# Substitutions in a minibinder against a cyanobacterial JAB1/MPN/MOV34 protein

The site on this target, a JAB1/MPN/MOV34 metalloenzyme domain-containing protein from Cyanobacteriota, posed a mixed chemical problem. Leucines, prolines and a tryptophan lay among several arginines, so a binder had to cover nonpolar surface while accommodating the charges around it.

Target sequence: MLYLTSPHLAMLRHHAAQTYPEECCGLLLGTLGGDRKQCHEILPTANAWVPPEEGDRTAALGLDPGYPGPTPNHRNPSRRDRFAIDPRDLLQAQRDGRHRKLVIIGIYHSHPDHPAQPSERDRVAAWPHYSYLILSVSQGNTVDYRSWSLNDRHQFQSEAVIVTPDQGHGL

Starting minibinder, 76 residues: QPDLSPEEFLESFETAKEEIVELFEKGDDEDIYEAGVDILKSVFNAEEIIPFFDILPQNVPLDKAYKLKQAYLRRQ

The two are predicted to dock like this:
């Protein structure tokens, strides 16, 4: 189960709205206990996705048939349907987390004008034990959000999201 | 392996990616992916391997990235 606070959800909605119509992305830092993933911090990251360079050696390997370089029938990918987290942001978060006794518990991203369901690309990129929180954004507004985690067969399963109020310190 | 700085990671990523692309040019059998895992374990520690696989699908075909990741996970 993924546990967020109401302020965490507000930060996620804000980031997704500001990045629309592109995909936003970022990291969930927190703690693990049994089947519980408790988010302590939302870390927004820039969408660092870039198109492959023309003439890149990887083009000769037969890139994903849906995304080879310029072809008459090829859908052009963009940050509207792709995201990437800069590996430097991820490394920095891992290092800062070690000092603060936090770990990366998941990754979030938005789907502008599409359901909060993972793609095949999301599945291939996914790590065991991470939560994959997806926000569906319509016209700049988050209309749905869902969390997914991999099972032992590297297939996504739905994960419950529990949103709690900010605990405050009114003592 | 000592921790790579963020900039050292990017340099090591480009070098490792080029070596892995050369392997993929030789074929698609298990030996190719096992050799790729050997390269990755020689270059990256357990924390650094995560960002490597997060960006790899931008640089190689999705099915090859998946096969390499699965070979890596089997050898943990």

All structures and outcomes here were computed, and none was measured in an experiment. Each variant carried substitutions in the binder and was compared with the baseline, the best design up to that point.

## E to K at position 25, Y to F at position 66

With these substitutions, predicted binding stayed about where it was. In binder helix 1, reversing the charge removed the salt bridge to target R57. In helix 4, F66 lay against target V124 and H154 as the tyrosine had. Neither the bridge nor the hydroxyl appeared essential, and the starting design remained the baseline.

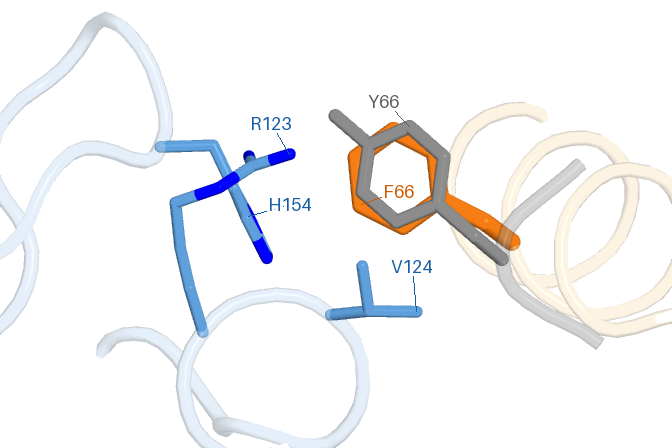
Y to F at position 66, with the old side chain gray, the new one orange, and target R123, V124 and H154 blue. Dashes in these pictures mark polar contacts in a single prediction; the text goes by what most predictions agree on, which may be fewer bonds.

## V to L at position 21, E to T at position 48

Built into the baseline, this pair roughly preserved modelled binding. Binder position 21 exchanged target R57 for L61, while the shorter T48 in helix 3 only grazed target L91, against which the glutamate had rested. Gains and losses elsewhere may have balanced, and neither substitution was kept.

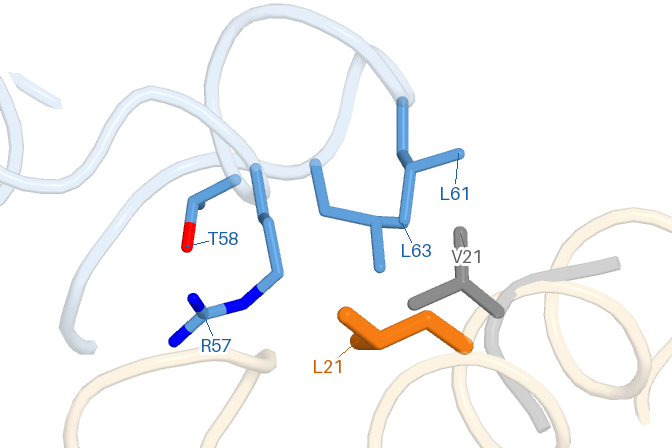
V to L at position 21, with target R57, T58, L61 and L63.

## Q to D at position 70, L to Q at position 73

The prediction classed this variant as affinity-reducing, and it was dropped. In helix 4, binder Q70 had hydrogen-bonded to target H154, and L73 had covered target W127 and P128. Neither replacement held a steady contact. Aspartate may have been too short and glutamine too polar, but their effects were not separated.

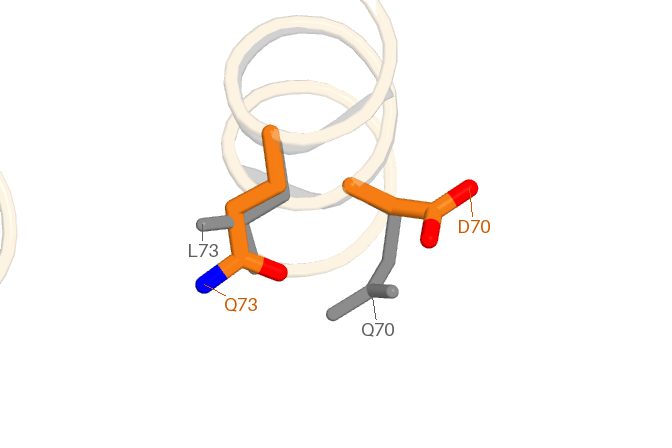
Q to D at position 70 and L to Q at position 73, with the old binder laid onto the new pose and no target residue close enough to draw.

## L to I at position 10, I to L at position 55

Computed affinity after these swaps stood below that of the baseline, which was retained. Binder I10 lost the leucine's contact with target R88, whereas L55 still met target P87. The pose shifted and other contacts went, including the salt bridge from binder E7 to target R88. Side-chain branching apparently mattered at one or both positions.

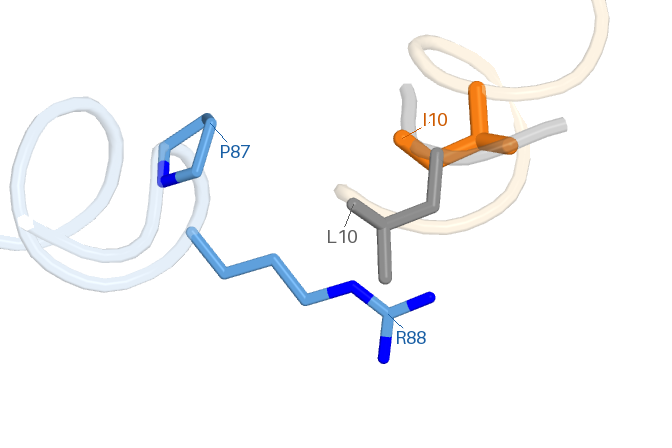
L to I at position 10, with target P87 and R88.

## E to D at position 22, L to F at position 73

For this pair, predicted binding got far worse, and both substitutions were discarded. Binder D22 kept the salt bridge to target R57, and F73 still lay on target W127 and P128. The hydrogen bond from binder Q70 to target H154 disappeared, perhaps disturbed by the larger ring, but the contacts did not explain so large a loss.

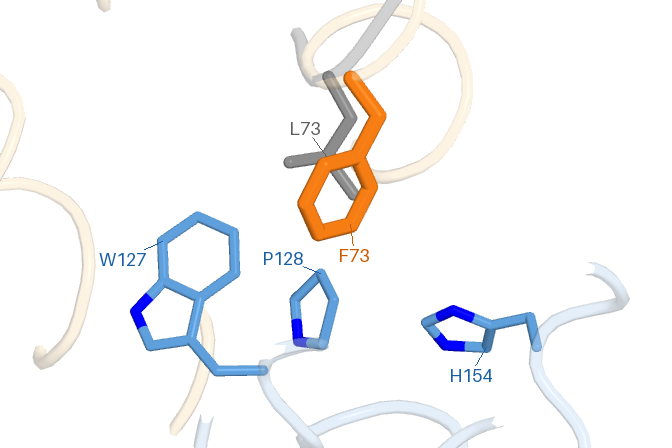
L to F at position 73, with target W127, P128 and H154.

## P to V at position 6

Introduced near the start of helix 1, valine left expected binding essentially unchanged and was not adopted. It touched target R88 as proline had. The salt bridge from binder E7 to that arginine was lost, suggesting that it was dispensable.

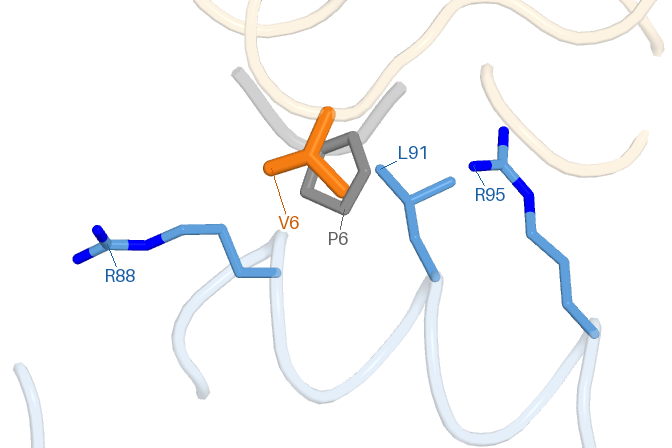
P to V at position 6, with target R88, L91 and R95.

## V to Q at position 21, P to D at position 57

These substitutions were predicted to be about affinity-neutral. Binder Q21 gave up the valine's contact with target R57, and position 57 in helix 3 went from brushing target R121 to brushing A125 as the pose shifted. Both positions seemed to tolerate polar side chains, but the baseline did not change.

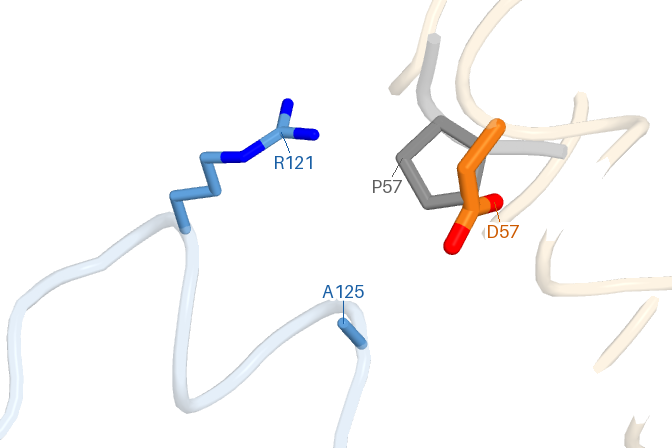
P to D at position 57, with target R121 and A125.

## K to W at position 69

Modelled affinity after this substitution fell far below the baseline's, and the lysine stayed. From helix 4, binder K69 had hydrogen-bonded to the backbone of target V124, A125 and A126 while lying against W127. Tryptophan cannot reproduce an ammonium group's bonds to several carbonyls, which probably contributed. The variant could not be placed reliably, so its contacts were unknown.

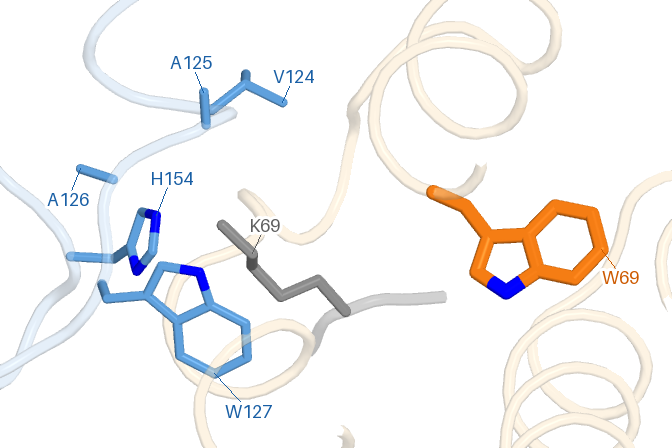
K to W at position 69, laid onto the earlier design's pose, with target V124, A125, A126, W127 and H154.

## P to I at position 6, F to Y at position 13

With these helix 1 substitutions, predicted binding got better, and the variant became the baseline. Binder I6 kept the proline's contact with target R88, while position 13 had no steady partner before or after. Nearby contacts with target P87 and R88 were actually lost, so the interface offered no clear explanation, and neither substitution could be credited alone.

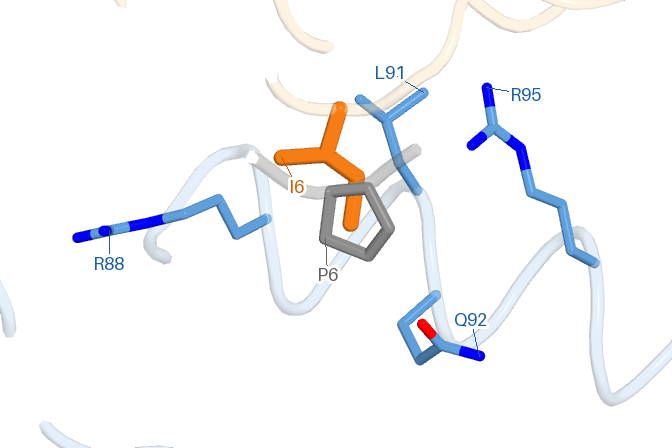
P to I at position 6, with target R88, L91, Q92 and R95.

## E to Y at position 14, L to M at position 62

Engineered into the new baseline, this pair loosened computed binding and was set aside. Binder position 14 made no lasting target contact with either side chain. In helix 4, L62 had nestled against target P65, Y67 and V124; methionine kept V124 but traded the two rings for G69. Branched leucine may have fitted better, although a cost from binder Y14 could not be excluded.

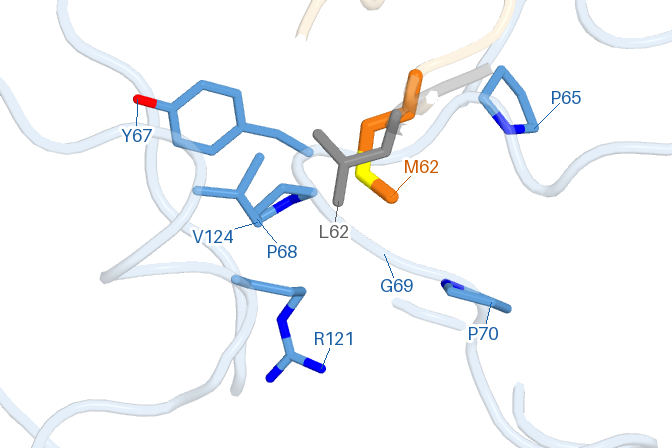
L to M at position 62, with target residues including P65, Y67, G69 and V124.

## F to Y at position 53

The modelled effect was affinity-reducing, so phenylalanine stayed. In helix 3, either ring rested on target W127, and the variant even gained contacts elsewhere. The added hydroxyl may have been costly to remove from water, but the contacts themselves did not account for the decline.

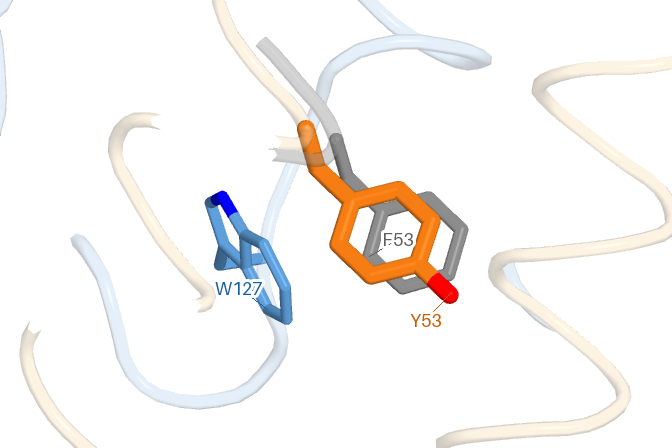
F to Y at position 53, with target W127.

## A to V at position 16

Predicted affinity after this substitution stood above that of the baseline, and V16 was carried forward. Neither alanine nor valine at this helix 1 position engaged the target steadily. The benefit was presumably indirect, perhaps through fuller packing within the binder.

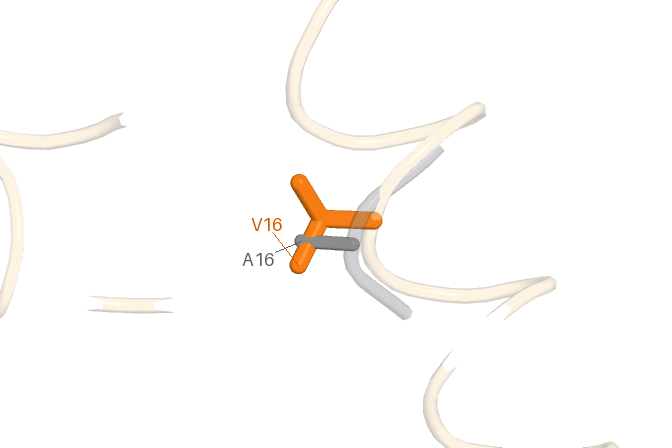
A to V at position 16, with no target residue near enough to draw.

## P to V at position 51, Y to E at position 66

Here expected binding improved, and both substitutions entered the baseline. Binder V51 covered target P87, L90 and L91 as proline had, while giving helix 3 a backbone NH. Binder Y66 had hydrogen-bonded to target R123 and touched V124 and H154. E66 kept the V124 contact and formed a salt bridge with R123, despite the like charge of target E120 nearby.

The pose also shifted, bringing binder L10 onto target P87 and R88 and pairing binder E18 with target R57, while binder I49 and I50 lost some packing. The gain could have come from either substitution or both.

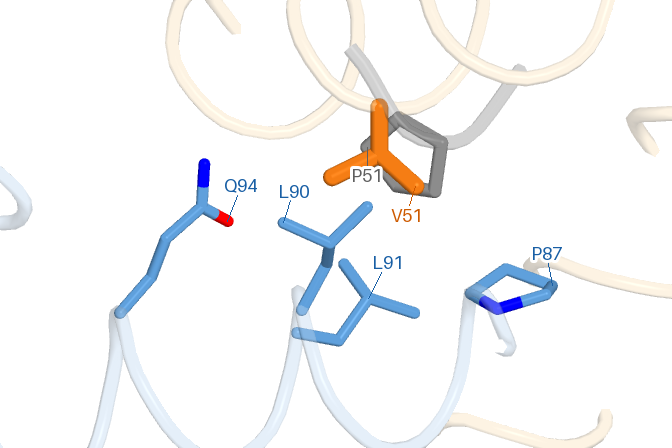
P to V at position 51, with target P87, L90, L91 and Q94.

## V to K at position 21, F to Y at position 53

Added to that baseline, these substitutions weakened predicted binding and were not kept. Binder V21 had leaned on target R57, whereas lysine paired with target D56, and the bridge from binder E18 to R57 vanished. Binder Y53 still met target W127. Given its earlier result, the tyrosine could have caused the loss without help from the lysine.

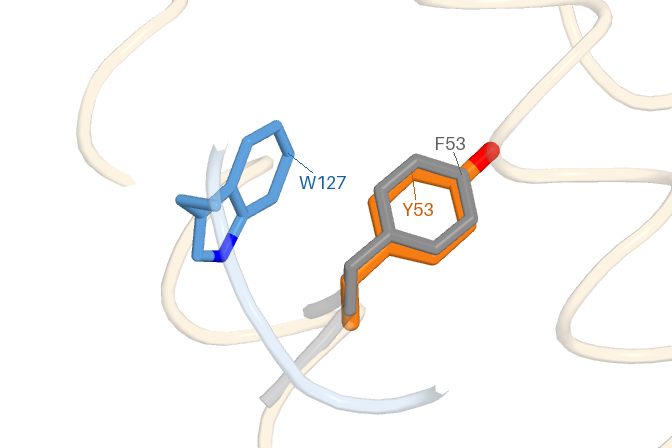
F to Y at position 53, beside target W127.

## F to Y at position 53, alongside V16, V51 and E66

On its own in the updated baseline, tyrosine was again computed to be affinity-reducing and was rejected. Contact with target W127 persisted and no other contact changed, which pointed to the hydroxyl itself as the likely liability.

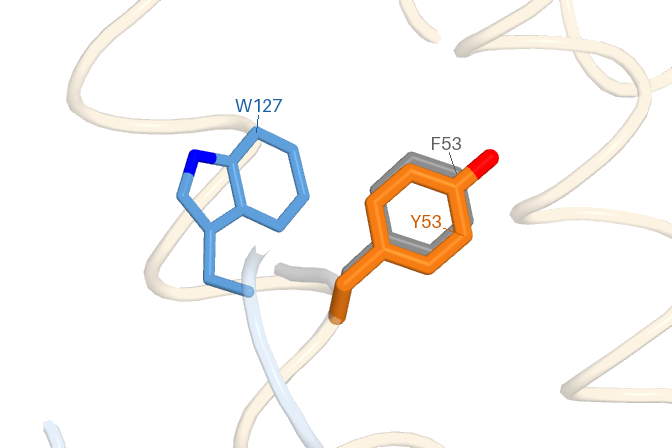
F to Y at position 53, next to target W127.

## S to T at position 5, F to Y at position 53

Modelled affinity after this pair lay below the baseline's, and neither was retained. In the binder's opening loop, serine and threonine both only skimmed target R95, while binder Y53 stayed on target W127. The loss matched the other Y53 variants and said little about threonine.

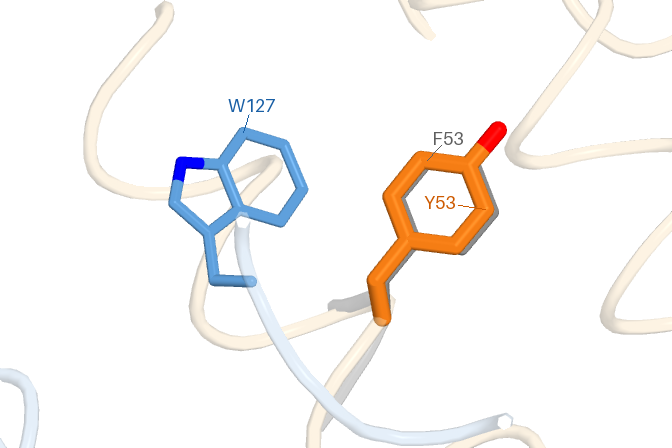
F to Y at position 53, shown with target W127.

## The final design and what the target favored

The best design combined P to I at position 6, F to Y at position 13, A to V at position 16, P to V at position 51 and Y to E at position 66. Its predicted binding was far better than the starting design's, and its interface was modelled with confidence.

Final sequence: QPDLSIEEFLESYETVKEEIVELFEKGDDEDIYEAGVDILKSVFNAEEIIVFFDILPQNVPLDKAEKLKQAYLRRQ

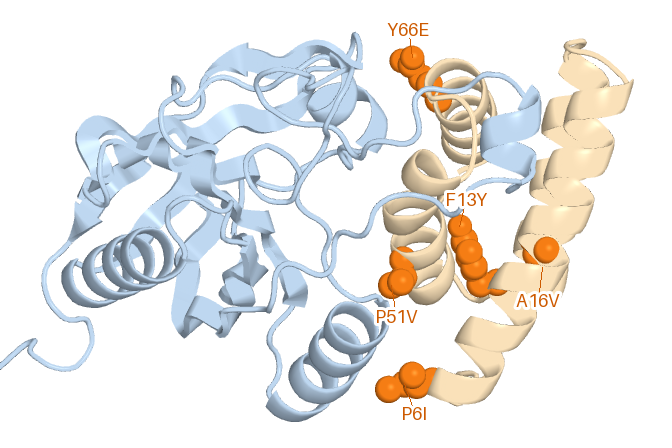
The final complex, with the target pale blue, the binder pale orange and the side chains that differ from the start as orange spheres.

The predictions favored nonpolar cover for two target patches. Binder I6, F9, L10, V51 and I55 lay over the stretch from target P87 to L91, while binder I50, F53, Y72 and L73 gathered around target W127. Beside that tryptophan, they favored lysine at binder position 69, bonded to the target backbone, with binder Q70 reaching target H154 and binder L62 resting on target V124.

Acidic side chains answered the surrounding arginines: binder D3, E47 and E48 at target R95 and R98, binder E18 and E25 at target R57, and binder E66 at target R123. Some salt bridges seemed expendable, and binder V16 helped without any steady target contact.

The predictions argued most clearly against tryptophan at position 69 and tyrosine at position 53. Less certainly, because the substitutions came in pairs, they discouraged replacing leucine at positions 10, 62 and 73, isoleucine at 55 or glutamine at 70.